# Design review of a minibinder against YigI

The target is the bacterial medium/long-chain acyl-CoA thioesterase YigI.

Target sequence: MQTENPDFRRKVQEIFDRAAFIEDVGISVSGIGVGWCETTLAVMPKHLQQNDYVHAGVLATMADHTAGGAAASVVKEDQVVLSVEFKINLLRPAIGELLRCKANLLKAGRTLIVAESEVFARAGAQEKLVAKATVTLAVVNR

Starting binder sequence: GRLVAVPLIVPAGTSKEDAMRLAENVARQLREHGAEEVKIIIVPMKYENEEGEPKEPTEEEQKELFERERKKLERIARRLEEARR

The two are predicted to dock like this:
């Protein structure tokens, strides 16, 4: 996997820093590479659904935006990436105090990028895969 | 409200001693703003260069990382103060 932007680490970080919704949810970048991105989230009461599991919307938001980070790592400085479609499978009840998401690119085309995001929930010393998404993103010139 | 855990992102080269000192300072600050139980989880920031090799953050990247973490802490503290009302 190659990048078209030597300044890709700054570009990836920027899509998190400029996203007020992502900051409000509390998602932070914990890793950046060419074709991948990793994020974390401290689980707070506001993230819980009515049965005290992490809300599927939180998992989806995290999976989608982290995939955007991975995609941003390979596009040109003057390009942006926009989610076109994603499907998420909720594999386990999300229980724990910390979420971690890792996104990797499966295909980096000139106009379309396909990424896969995996979301893990950590409870104490144990970490379990709780969600997996496939995200299609469009590369758009700014 | 009760805080369960807060990830604190640090430069990958941060010593265990320095990381623990930062965690204690953050936890103390959150308690001063009304947190009753605080756990700080140290998360080393992972960077790679264009070749896919691990890379230490530059001085500028470190400064930006600490600034982002400071702003995150301030947002958490503000929400704790609002909840104490």

All structures here are computed, and every effect on binding is a prediction drawn from them, not a measurement.

Round 1. E61L lowers predicted affinity. Glu61, on the binder's second helix, forms a salt bridge with target Arg9, whereas leucine makes no steady contact. Binder Arg68 also loses its hydrogen bond to target Gln13, and binder Ile9 leaves target Ser30. A new salt bridge between binder Arg75 and target Glu23 apparently cannot compensate. The starting design remains the current lead.

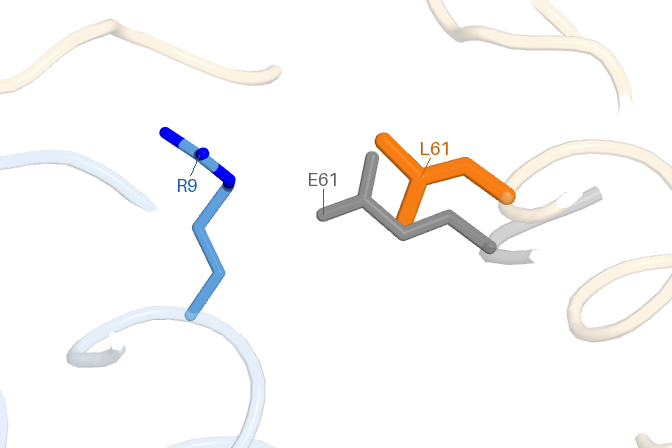
E61L beside target Arg9, with the old side chain in gray, the new one in orange and target residues in blue. These views use one predicted model apiece and draw its polar contacts as dashes; the discussion ignores those that don't recur across predictions.

Round 2. R68N is expected to hurt. Arg68, also on the second helix, packs against target Gln13 and hydrogen bonds to it. The shorter, neutral asparagine bonds to target Asp17 instead, and binder Glu64 ends up near that same acidic residue. Losing Gln13 while bringing like charges together is a plausible cost, and the substitution is dropped.

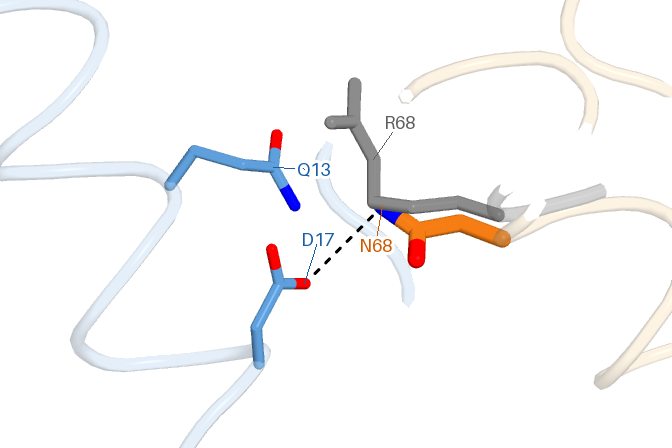
R68N with target Gln13 and Asp17.

Round 3. I9L leaves predicted affinity about the same. On the binder's first strand, isoleucine and leucine both rest against target Ser30. They match in size and are both hydrophobic, so this contact seems indifferent to where the side chain branches. Ile9 stays.

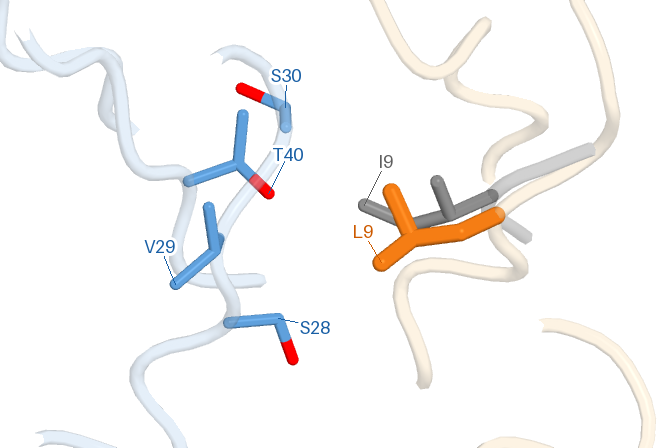
I9L with target Ser28, Val29, Ser30 and Thr40.

Round 4. With E50A, predicted affinity rises. Glu50 sits in a binder loop and packs against target Pro6, while alanine only grazes target Thr3, Phe8 and Val34. The contacts do not explain the gain, though removing an unpaired acid from a partly hydrophobic patch may contribute. This design becomes the current lead.

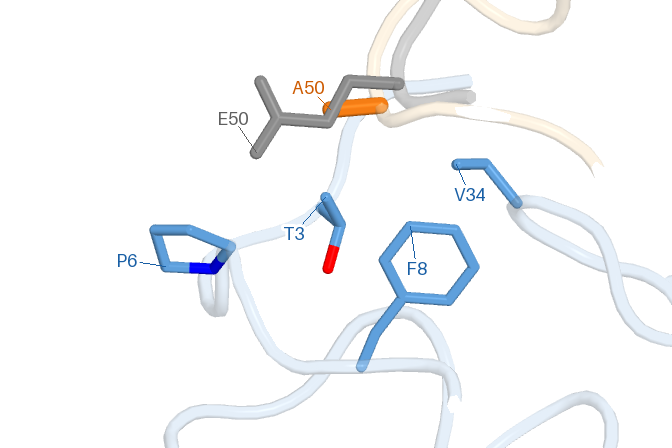
E50A with target Thr3, Pro6, Phe8 and Val34.

Round 5. K55V is expected to help. Lys55, in a binder loop, lies against target Arg9, placing positive charges close together. Valine is neutral and scarcely reaches the arginine, so relief of repulsion is the likely benefit. Elsewhere, binder Arg79 gains a hydrogen bond to the backbone of target Asp24, while binder Met45 and Lys46 lose their packing with target Gly31 and Trp36, respectively. Val55 joins Ala50 in the current lead.

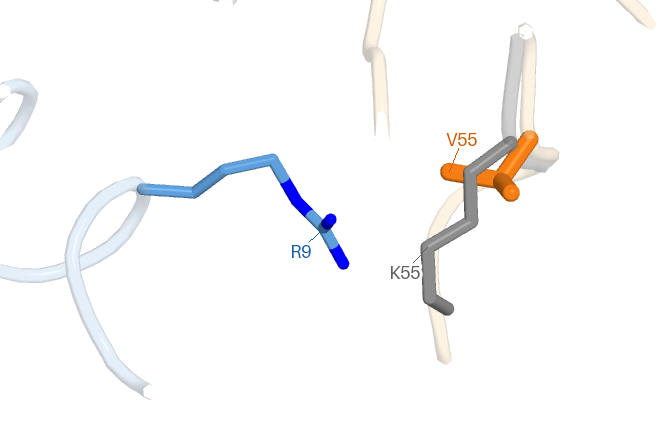
K55V with target Arg9.

Round 6. I41L makes no appreciable difference to predicted binding. Ile41, on the binder's second strand, packs against target Leu98 and Arg122, and leucine keeps only the latter. Binder Lys39 also moves away from the like charge of target Arg122, which might offset the lost packing. The current lead keeps Ile41.

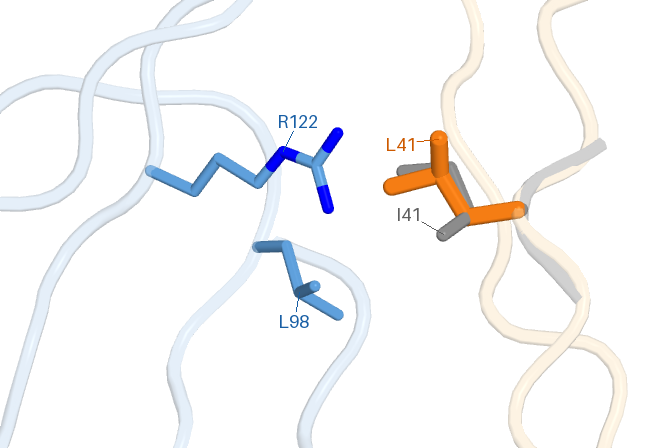
I41L with target Leu98 and Arg122.

Round 7. Predicted affinity holds steady with I41W. Tryptophan touches target Leu98 and Arg122 just as isoleucine does, and binder Lys39 again moves away from that arginine. The site appears to have room for a large ring without rewarding it, so the substitution is not adopted.

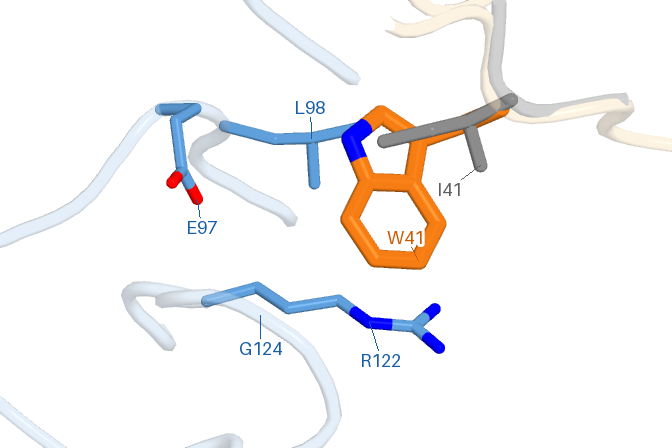
I41W with target Glu97, Leu98, Arg122 and Gly124.

Round 8. I9W makes predicted affinity fall. Tryptophan loses the isoleucine's contact with target Ser30 and finds no stable replacement. Binder Arg68 meanwhile trades its hydrogen bond to target Gln13 for a salt bridge with target Asp17. Since leucine is tolerated here, the ring is probably too bulky to sit well against the target's strand. Ile9 is retained.

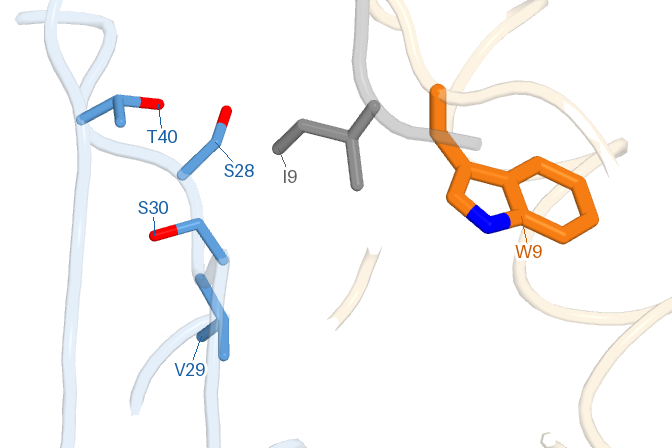
I9W with target Ser28, Val29, Ser30 and Thr40.

Round 9. R68Y brings a large drop in predicted affinity. Tyrosine abandons the arginine's partner, target Gln13, to pack against target Ser28 and hydrogen bond to the backbone of target Ile27. These contacts seem a poor exchange. A rigid, neutral ring may be ill suited to a polar site that a long, flexible cation serves well, though the contacts alone do not account for the size of the loss. Arg68 stays.

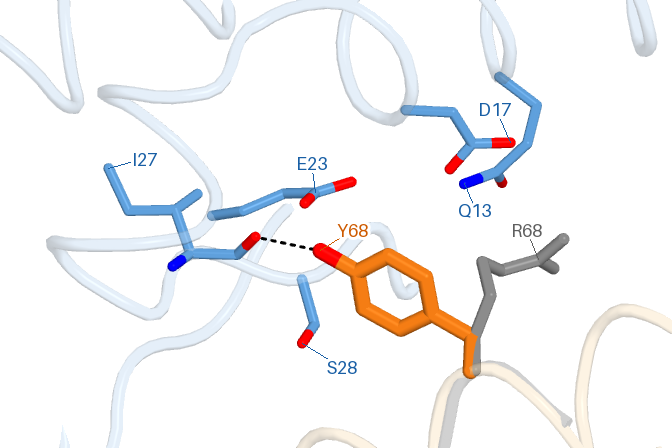
R68Y with target Gln13, Asp17, Glu23, Ile27 and Ser28.

Round 10. E61D is expected to weaken binding. Aspartate keeps the negative charge but is one carbon shorter, and the salt bridge to target Arg9 disappears. Hydrogen bonds are also lost from binder Glu48, Arg68 and Arg79 to target Arg9, Gln13 and Asp24, respectively, although a few other contacts form. Reach appears to matter as well as charge, and Glu61 is kept.

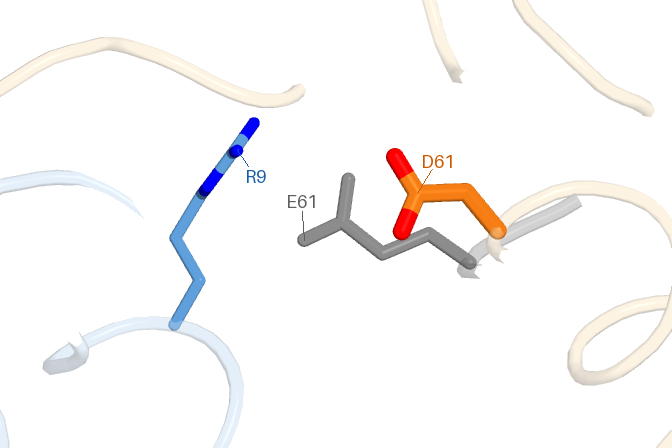
E61D with target Arg9.

Round 11. Predicted affinity declines with R68A. Alanine makes no lasting contact, so both the packing and the hydrogen bond with target Gln13 vanish, and binder Arg79 lets go of the target's Asp24 backbone. Together with the asparagine and tyrosine results, this suggests that the arginine itself contributes to binding. The current lead is unchanged.

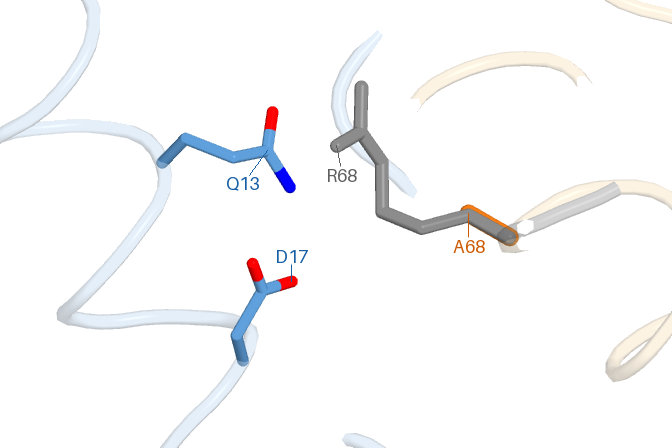
R68A with target Gln13 and Asp17.

Round 12. M45R is predicted to hurt. Met45, in the loop before the binder's third strand, packs against target Val29 and Ser30. Arginine preserves this and adds a hydrogen bond to target Gln13, while binder Arg68 gains a salt bridge to target Asp17. However, target Ile32 loses both its packing with binder Tyr47 and its backbone hydrogen bond with binder Glu48. Disturbing this strand pairing probably outweighs the new polar contacts, and Met45 remains.

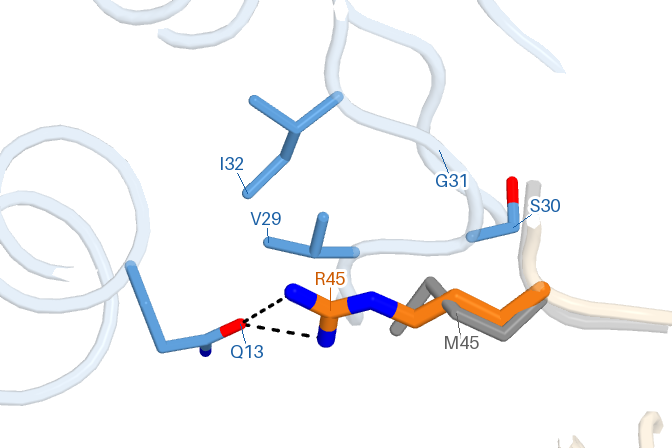
M45R with target Gln13, Val29, Ser30, Gly31 and Ile32.

Round 13. E61A reduces predicted affinity. Alanine has neither the charge nor the length to engage target Arg9 and makes no steady contact. Binder Lys46 regains its packing with target Trp36, but binder Arg79 loses its bond to the backbone of target Asp24. As with leucine and aspartate, the missing salt bridge is the likeliest cause. The substitution is set aside.

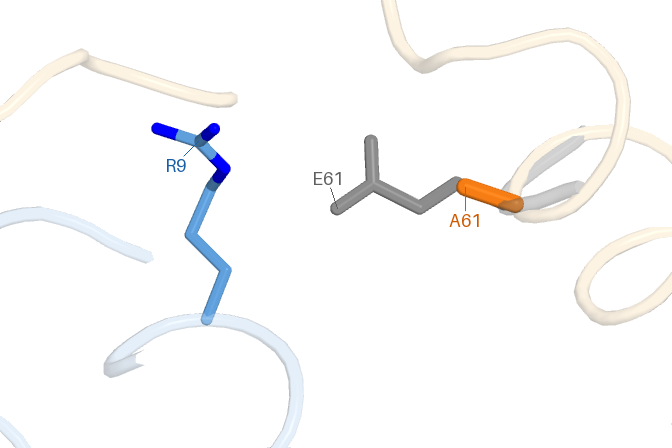
E61A with target Arg9.

Round 14. K39R has a neutral effect on predicted binding. Lys39, on the binder's second strand, sits near the positive charge of target Arg122. Arginine adds a salt bridge to target Glu97 but stays close to Arg122. The new pair may be worth little while that repulsion persists, and the current lead keeps lysine.

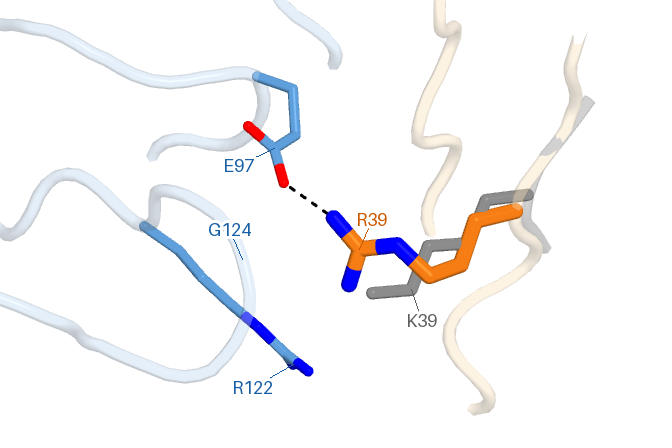
K39R with target Glu97, Arg122 and Gly124.

Round 15. Predicted affinity falls with E61W. Tryptophan gives up the salt bridge to target Arg9 and merely brushes target Gln13. Salt bridges appear elsewhere, from binder Glu64 to target Arg10 and from binder Arg68 to target Asp17, but they do not seem to replace it. Glu61 stays, since every replacement tried breaks the Arg9 pairing and is predicted to bind less well.

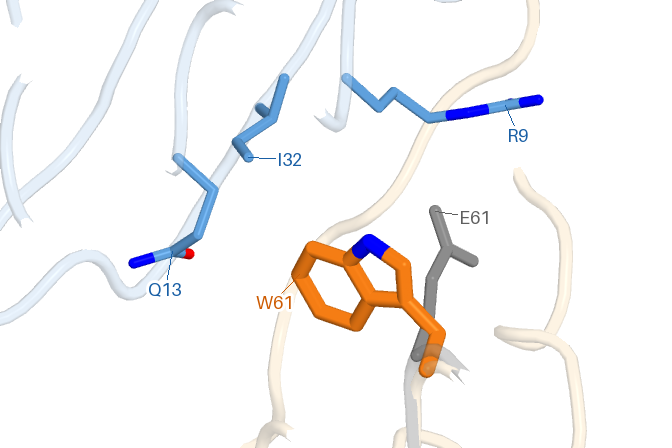
E61W with target Arg9, Gln13 and Ile32.

Round 16. P7T raises predicted affinity. Pro7, on the binder's first strand, packs against target Thr40, Ala42 and Leu98, whereas threonine touches only Ala42. The neighboring contacts rearrange: binder Leu3 reaches target Pro45, binder Ile9 shifts from target Ser30 to Ser28, and binder Ile41 takes over from binder Ala5 at target Glu97. Binder Lys39 also moves away from target Arg122. Threonine suits a strand better than proline, which lacks a backbone NH, so the gain may come from a better seated sheet. Thr7 is carried into the current lead.

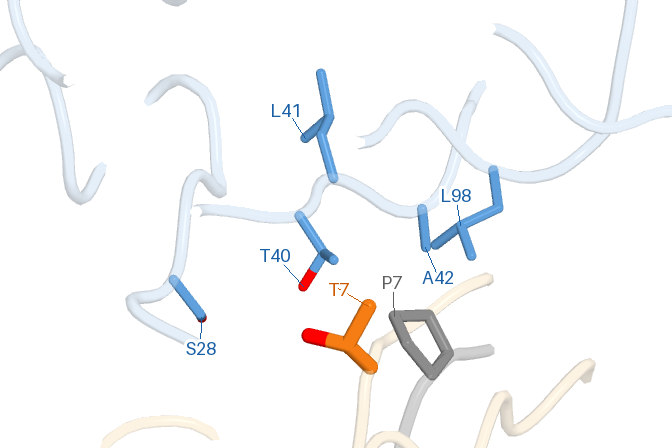
P7T with target Ser28, Thr40, Leu41, Ala42 and Leu98.

Round 17. E48S leaves predicted affinity essentially unchanged. Glu48, on the binder's third strand, uses its backbone to hydrogen bond with target Arg9 and Ile32. Serine keeps those bonds and still packs against target Trp36, losing only the hydrogen bond to that tryptophan. The backbone therefore seems to do most of the work here. Glu48 is left in place.

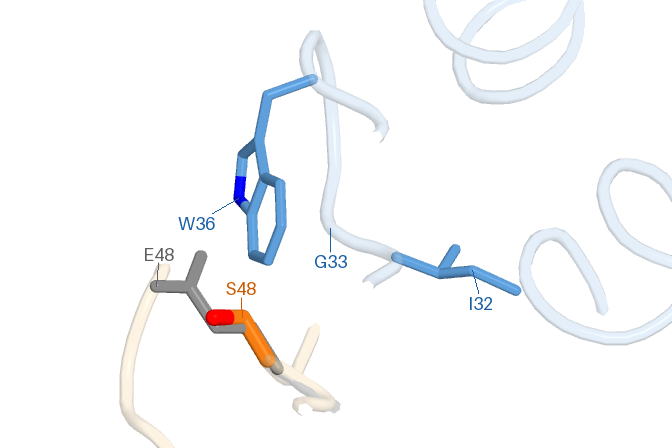
E48S with target Ile32, Gly33 and Trp36.

Round 18. A50K is expected neither to help nor to hurt. Alanine only skims target Phe8 and Val34, while lysine packs against target Thr3 and Phe8. Since a long side chain is tolerated, the earlier gain from replacing Glu50 more likely reflects removal of the acid than removal of bulk. Ala50 stays.

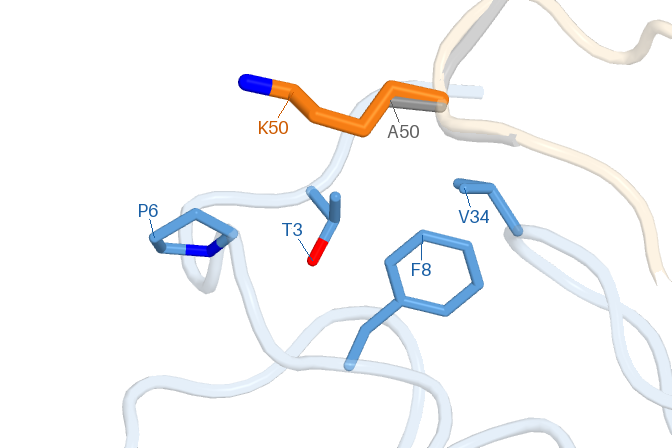
A50K with target Thr3, Pro6, Phe8 and Val34.

The best design overall is the current lead from round 16, which carries P7T, E50A and K55V and is predicted to bind far better than the start, with a confidently modeled interface.

Final binder sequence: GRLVAVTLIVPAGTSKEDAMRLAENVARQLREHGAEEVKIIIVPMKYENAEGEPVEPTEEEQKELFERERKKLERIARRLEEARR

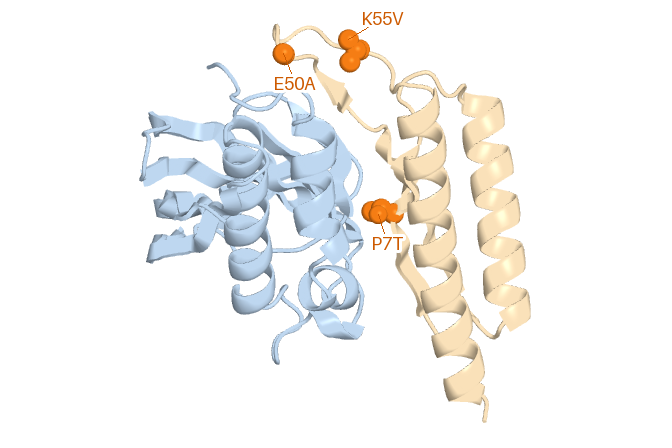
The final complex, with the target in pale blue, the binder in pale orange and the side chains that differ from the start as orange spheres.

The predictions favor a binder that pairs a strand with the target's exposed strand edge. Binder Lys46 makes backbone hydrogen bonds to target Ser30 and Ile32, and binder Glu48 continues the pairing at Ile32. Around this core, binder Lys46 forms a salt bridge with target Glu38, binder Tyr47 packs against target Arg9 and Ile32, and binder Met45 covers target Val29 and Ser30. Methionine is preferred to arginine at position 45, while the side chain at 48 can shrink to serine.

On the binder's second helix, the models favor long, charged side chains: glutamate at 61 to reach target Arg9, and arginine at 68, which in the final design engages both target Gln13 and Asp17. Binder Lys72, Arg75 and Arg79 extend this face to target Ser28, Glu23 and Asp24, respectively, though their individual contributions are untested.

On the binder's first strand, the predictions prefer threonine to proline at 7, beside target Ala42, and a medium aliphatic residue at 9. Position 41, by target Leu98, accepts hydrophobic side chains of varied size. The things to avoid are a positive charge at 55 next to target Arg9, glutamate at 50, a bulky ring at 9, and any new contact bought at the expense of the strand pairing or the hold on target Arg9 and Gln13.